Tuning a nanobody against a TIGR04255 family protein

The target, a TIGR04255 family protein from Mycobacteriales: MATAAHPFAFAEPDINVPLQSAPLVRAIAQIRFPHLTRFSTNEDAVATRIADALADQYPLMDVGQETTLIITPDGLSEDPTTTRLWRLSSGDRDWQITFCGTFLSVDTTHYVRLRDFAQRLVDAWKAVNEQVTVPYIDRLGVRYVNQLTRPDLLTRLPELLRTEVLGISVSQGEEFALLSNITEARYRLSDGASFMARWGMLPANTSIDNAVPAYDYPTWLLDMDSFREFTPGSQQGADIFEDVRALTLRAYQFFRWAVTEDFLVAFGGEL

The starting nanobody, numbered sequentially rather than by an antibody scheme: QVQLVESGGGLVQPGRSLRLSCAASGYTSSFLGTAWYRQAPGKQRELVASISVFGGIEYADSVKGRFTISRDNGKNTVYLQMNSLKPEDTAVYYCNVDGTDYWGQGTQVTVSS

Backbone model:
């Protein structure tokens, strides 16, 4: 058996198995960049111009806030930081652009194909750069959130998951119930990219962050964040489209390592 | 160097079927997604069908129920099965690998009596 020595050794070359009913519930692409004076000193005007440039695809806008709590060696900070967020949505609300003075993201609950997903980030980034001329980016990442939401599949996890991923899975017993378990793995790859995965059982009405939907029944999560960080002054983020493609390959390699052929068949794959 | 070869086009009568193939060669990069596009004379190229990692399969509204995209992983080939062809389907059909500017040369499909 070619038990891959690691999750990223599979998939050379063409192991893509298209799924008719993929378990992907959300996809997110994000660019982080340094705090910019031009944006900070005139936020409303800059944000309005960015929104106007994207209005044909994202006509709906709302403004929100994100509060950051700082934990120091002496405990939680008493002065949380609040950051304004601009959210632009497509008419059907399947697609959303979120930005502030330090990041831009594209997210969807209706991911269909990589080319469209990557192009939407490129287009949104162009709109930002035309207004605030960003000197470099700090981070580019893609996140694919997969969630088994069909209760019948949760009884089949031993057949659907690789042993290393299955881990401490629920075993029915009269003396205990496993309510949740989340495993997190972090990798640095030989090409300098980074990868994080979180997986496991989520209890009913639970979400580990805003990107993971909560359901009124237990679910199983595979949340993959594939990203690259950049040195200031680097031009590495200039080819965003290709970077998104490369980062997505890493997430797909991990996915294919983590799941079995029975998993693929359960979601409409043909072997 | 990547080469994409479309084949299977031709002249057919309305209501008939054709199967197009897109074969990739030249290097061993993984296909993260493949799409079929078409371009009729005087019109812009439009998406017909696509397969992508994580996302599954998409069809243009004008071909849903008539066209089926599929992949043969063993042969590194993507197919487009076109049933119940209509004169409006007349176009040059191209395949494209997701995330790149690589295009095949195209294959002509003509539907007329």

The site includes a largely aromatic pocket lined by target Y111, Y144, M224, Y252 and F255, a loop around P18, and the arginines R113, R115 and R245. The binder's CDR2 meets the pocket and loop, while CDR1 and CDR3 lie beside the arginines.

All structures and outcomes here are computed, not measured. Each design makes its swaps in the template, the best binder so far, and replaces it only if predicted to bind better.

Problem 1. Judge S29P/G55Q: does predicted binding drop?

Solution. No, it holds about steady. In CDR1, binder S29 grazes target P13, and proline finds no lasting partner. In CDR2, Q55 rests against target Y111 and V112, which glycine only brushes, and hydrogen-bonds to the Y111 backbone. The added contacts bring no net benefit.

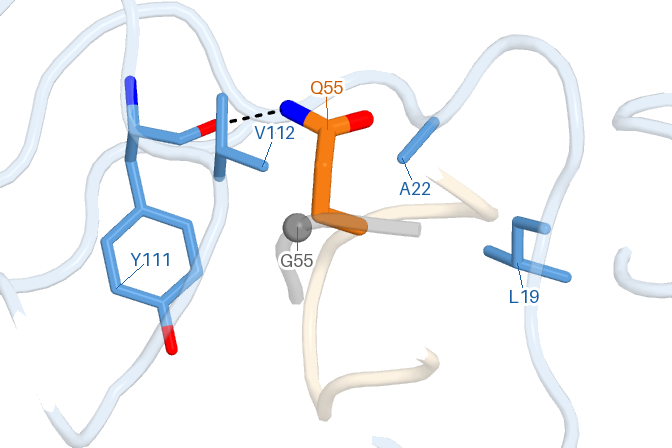
G55Q near target L19, Y111 and V112, with the old side chain gray, the new one orange and target residues blue. Each close-up shows one of several predicted models, with close polar atoms joined by dashes; the discussion ignores those that don't recur across predictions.

Problem 2. Before ordering T28A/F54Y, should we expect it to hurt binding?

Solution. Yes, predicted binding suffers. Binder T28 only skims target E12 and P13, whereas F54 fills the aromatic pocket. Neither replacement is placed reliably, but tyrosine's hydroxyl may be costly to bury.

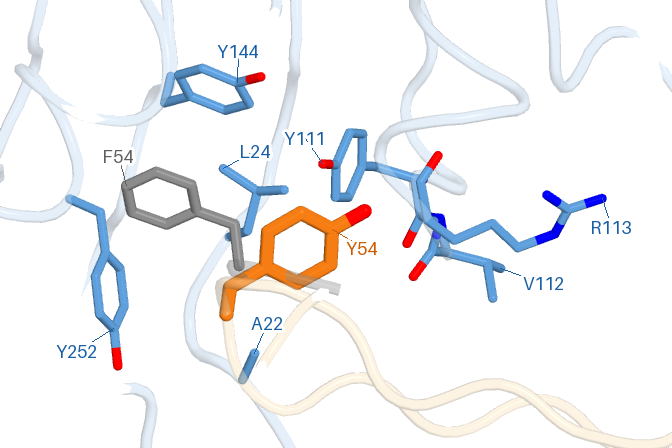
F54Y laid onto the earlier design's pose, near target L24, Y111, Y144 and Y252.

Problem 3. Is F54M/G55D predicted to bind more tightly or more loosely than the template?

Solution. More loosely. The binder trades its pocket ring for a flexible chain and adds a charge beside target Y111 and V112. Either could be responsible, and the new contacts are uncertain.

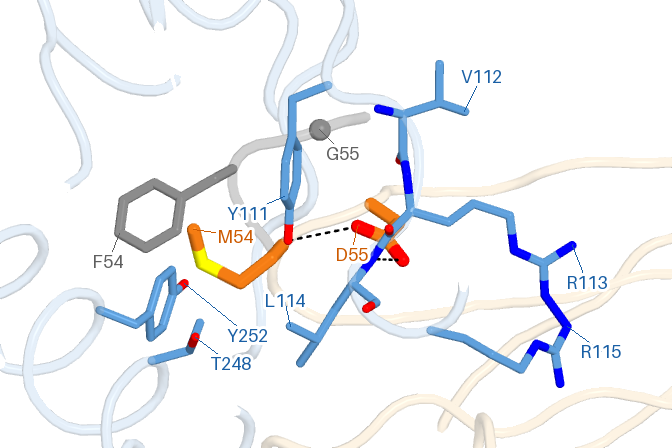
F54M/G55D near target Y111, V112, T248 and Y252.

Problem 4. Is predicted binding better, worse or the same with V53W/F54Y?

Solution. Worse. Binder V53 sits against target N16 and Y252, where tryptophan may be too bulky. No dependable arrangement emerges, though a second loss with F54Y casts suspicion on the hydroxyl.

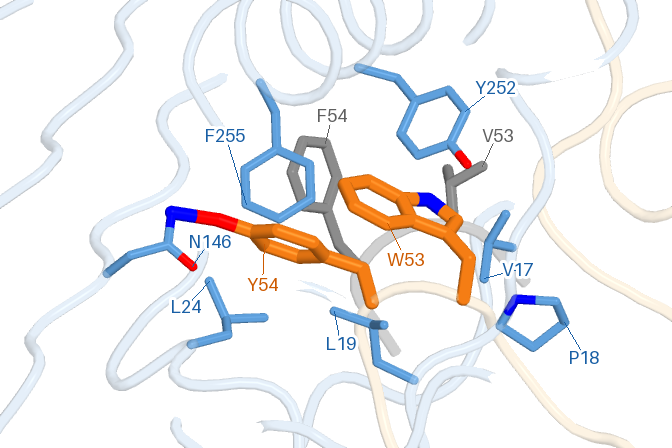
V53W/F54Y near target P18, L24, Y252 and F255.

Problem 5. Should L32V/F54L bind worse than the template?

Solution. Yes, it is predicted to be worse. Binder L32, in CDR1, leans on target L114, R245 and L249, while F54 occupies the pocket. Both replacements are hydrophobic but smaller and may leave gaps, although their placement is unresolved.

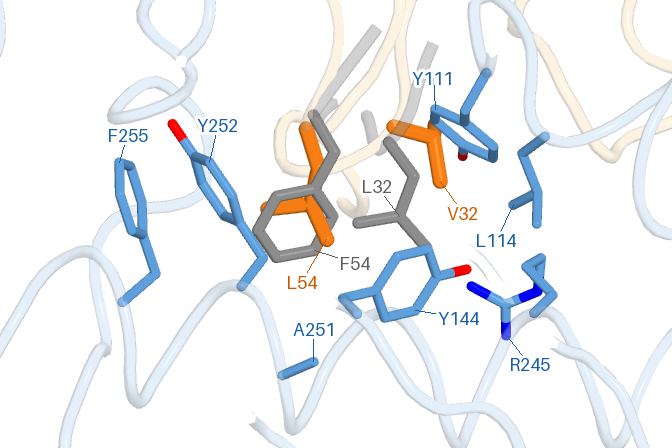
L32V/F54L near target Y111, L114, R245 and Y252.

Problem 6. If the binder carries F31L/N96K, does modelled binding strengthen?

Solution. No, it weakens. Binder F31 in CDR1 and N96 in CDR3 only graze target N16 and R115, respectively, and their replacements cannot be positioned with confidence. Lysine near that arginine might be repelled.

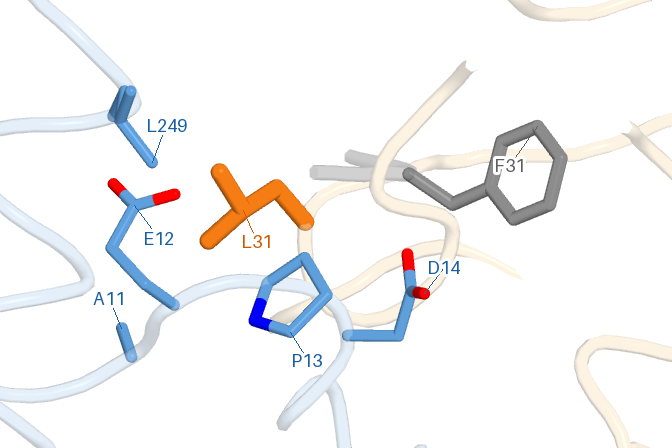
F31L laid onto the earlier design's pose, near target E12, P13 and L249.

Problem 7. Judge F31G/V53I: does predicted binding drop?

Solution. No, it climbs, and this design becomes the template. Binder G31 lightly touches target I15 and L249. Like valine, I53 meets target Y252, but it exchanges N16 for L114, T248 and L249, and its backbone hydrogen-bonds to Y111. The extra carbon may fill the pocket's rim better, or losing the F31 ring may let the loops settle; the effects are not separated.

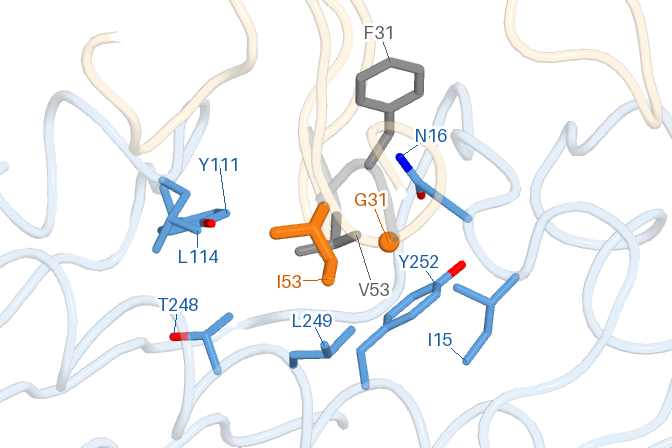
F31G/V53I near target I15, L114, T248, L249 and Y252.

Problem 8. Before I51L/T100L goes on an order sheet, is it expected to hurt binding?

Solution. No, it is predicted to help, and both swaps enter the template. Binder residue 51, in CDR2, still rests on target P18, and residue 100, in CDR3, keeps its backbone hydrogen bond to target R115. Binder E58 loses a salt bridge to target R113, and D98 loses its hold on target L114. The contacts do not explain the gain.

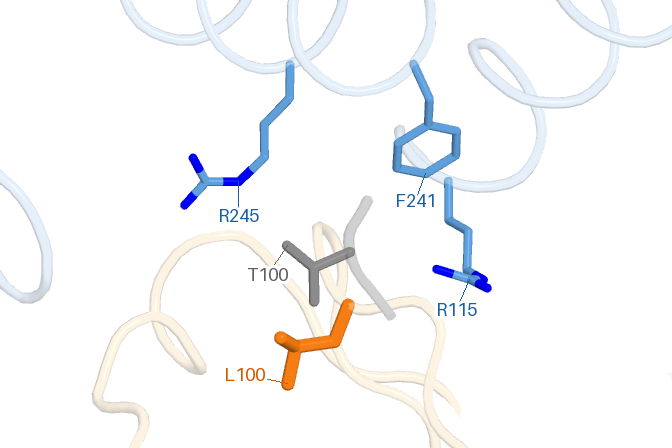
T100L near target R115, F241 and R245.

Problem 9. Relative to the template, is L32F/L51I a tighter or looser binder?

Solution. Looser, by prediction. Binder F32 keeps leucine's contact with target R245 but exchanges E12 for L249, while I51 stays on target P18. The ring may fit less comfortably, though the reversal at 51 could also matter.

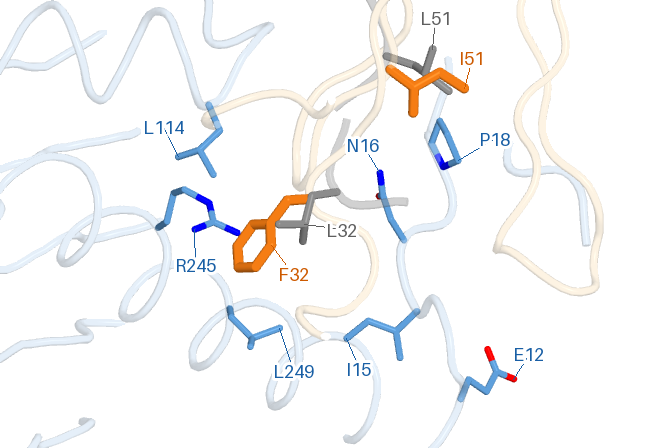
L32F/L51I near target E12, P18, R245 and L249.

Problem 10. Is L32F/L100T better, worse or the same for binding?

Solution. It is predicted to be worse. Binder F32 again meets target R245 and L249, and T100 touches R245 while keeping the backbone bond to target R115. The shared L32F is a plausible cause, but both designs carrying it also undo an accepted swap.

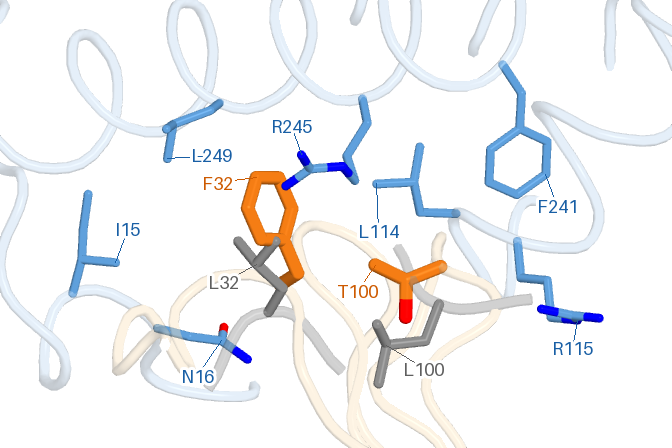
L32F/L100T near target R115, R245 and L249.

Problem 11. In deciding what to keep, should we expect F54G/I57K to bind worse?

Solution. Yes, predicted binding is far worse, with no reliable placement. Glycine removes the binder's pocket ring, presumably leaving a cavity. Binder I57 lies against target P18 and pairs backbones with L19, a nonpolar setting that may suit lysine poorly.

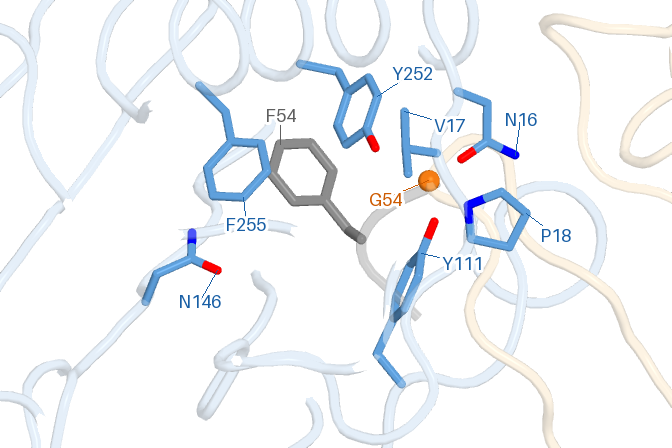
F54G laid onto the earlier design's pose, near target Y111, Y252 and F255.

Problem 12. Would D98G/L100Y strengthen modelled binding?

Solution. No, it weakens sharply. Glycine removes the binder carboxylate that forms a salt bridge with target R113, a likely cost. Tyrosine might also disturb the backbone bond from binder residue 100 to target R115, but the new geometry is uncertain.

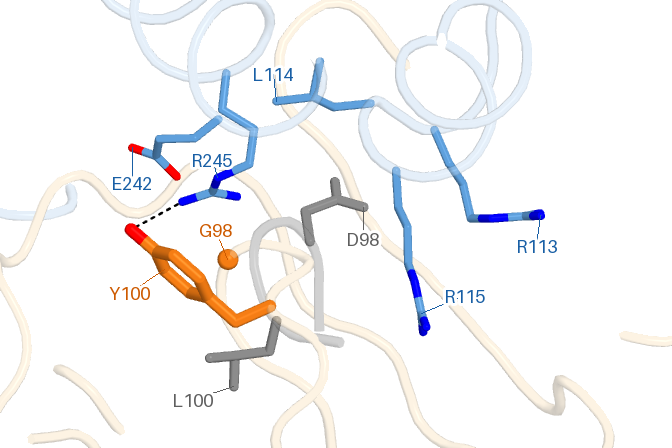
D98G/L100Y near target R113, R115 and R245.

Problem 13. Judge I53L/G56D: does predicted binding drop?

Solution. Yes, steeply. In the template, I53 fits against target N16, T248 and Y252, and G56 skims target L19 and A22. Leucine's different branching may spoil the fit, or aspartate may strain CDR2; no trustworthy structure settles which.

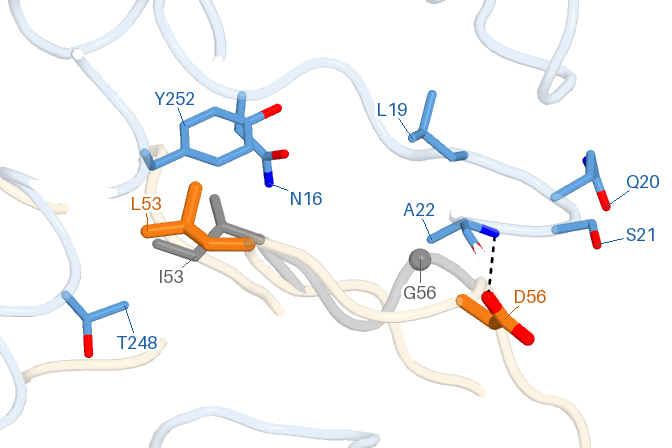
I53L/G56D near target N16, L19, A22 and Y252.

Problem 14. Before ordering G55V/D101R, should we expect it to hurt?

Solution. Yes, predicted binding suffers. Binder V55 presses on target Y111 and V112 and pairs backbones with L19, but binder I53 and F54 lose their contacts with Y111. In CDR3, R101 trades aspartate's salt bridge with target R115 for one with D239 and touches F241. The new contacts seem not to repay those lost.

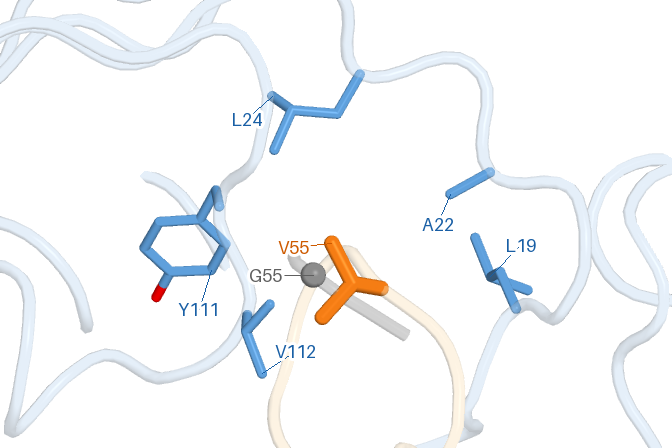
G55V near target L19, Y111 and V112.

Problem 15. Is L51I/E58N predicted to be tighter or looser than the template?

Solution. Far tighter, and it becomes the template. Binder residues 51 and 58 keep their partners, target P18 and V112. In CDR3, however, N96 gains a backbone hydrogen bond to target R113, and D98 and D101 settle against target R115. The smaller, neutral asparagine may let the binder seat better. Since L51I also appears in a weaker design, E58N is the likelier contributor, but it is never tested alone.

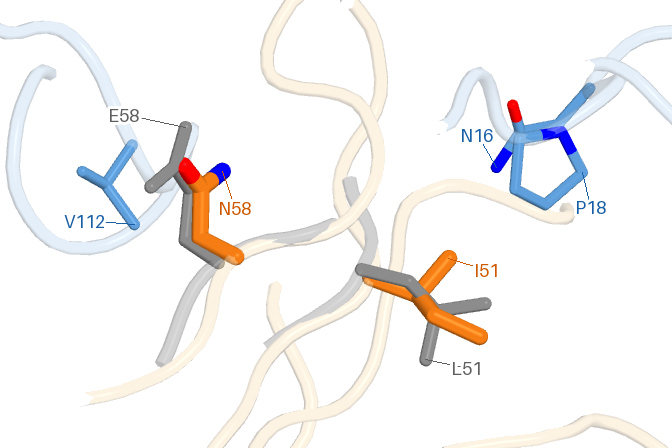
L51I/E58N near target N16, P18 and V112.

Problem 16. If the binder carries S29D/G55T, does modelled binding strengthen?

Solution. No, it weakens. Binder D29 forms a salt bridge with target R245, where serine has no steady partner. T55 lies against target Y111 and V112 and hydrogen-bonds to the Y111 backbone. Yet binder F54 loses contact with target L24 and Y111, and S52 with target R113. Like valine, threonine branches close to the backbone and may crowd the neighbouring ring.

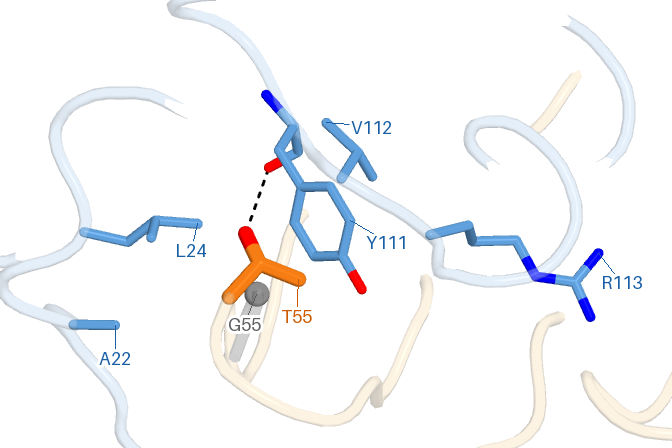
G55T near target L24, Y111 and V112.

The best design overall comes from Problem 15. It carries F31G/V53I/E58N/T100L, with position 51 back to isoleucine, and is predicted to bind far better than the start, through a confidently modelled interface.

Its sequence: QVQLVESGGGLVQPGRSLRLSCAASGYTSSGLGTAWYRQAPGKQRELVASISIFGGINYADSVKGRFTISRDNGKNTVYLQMNSLKPEDTAVYYCNVDGLDYWGQGTQVTVSS

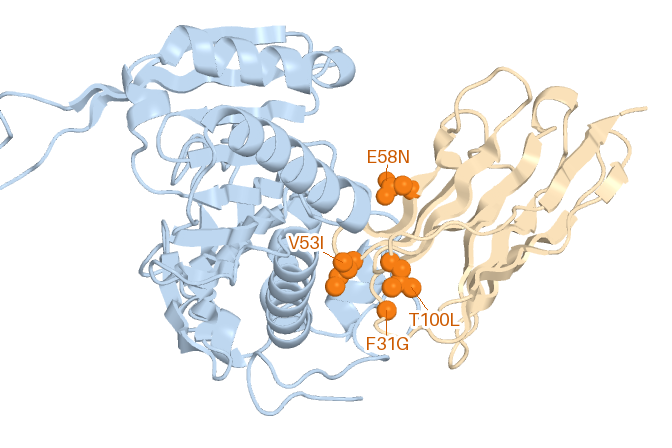
The final complex, with the target pale blue, the binder pale orange and side chains that differ from the start as orange spheres.

The predictions favor phenylalanine at binder position 54, seated in the target's aromatic pocket, with isoleucine at 53 on the rim. Every design replacing F54 fares worse, though each carries a second swap. Aliphatic binder residues at 51 and 57 cover target P18, and the acidic D98 and D101 in CDR3 pair with target R113 and R115. The favored binder also has glycine at 31, leucine at 32 and 100, and neutral asparagine at 58, although their separate contributions are unknown.

The predictions argue against an aromatic ring at binder position 32 or 53, a valine or threonine at 55, new charges at 55 to 57, and making CDR3 more positive beside the target's arginines. They favor preserving the pocket fit and those charge pairs over adding contacts around the edge.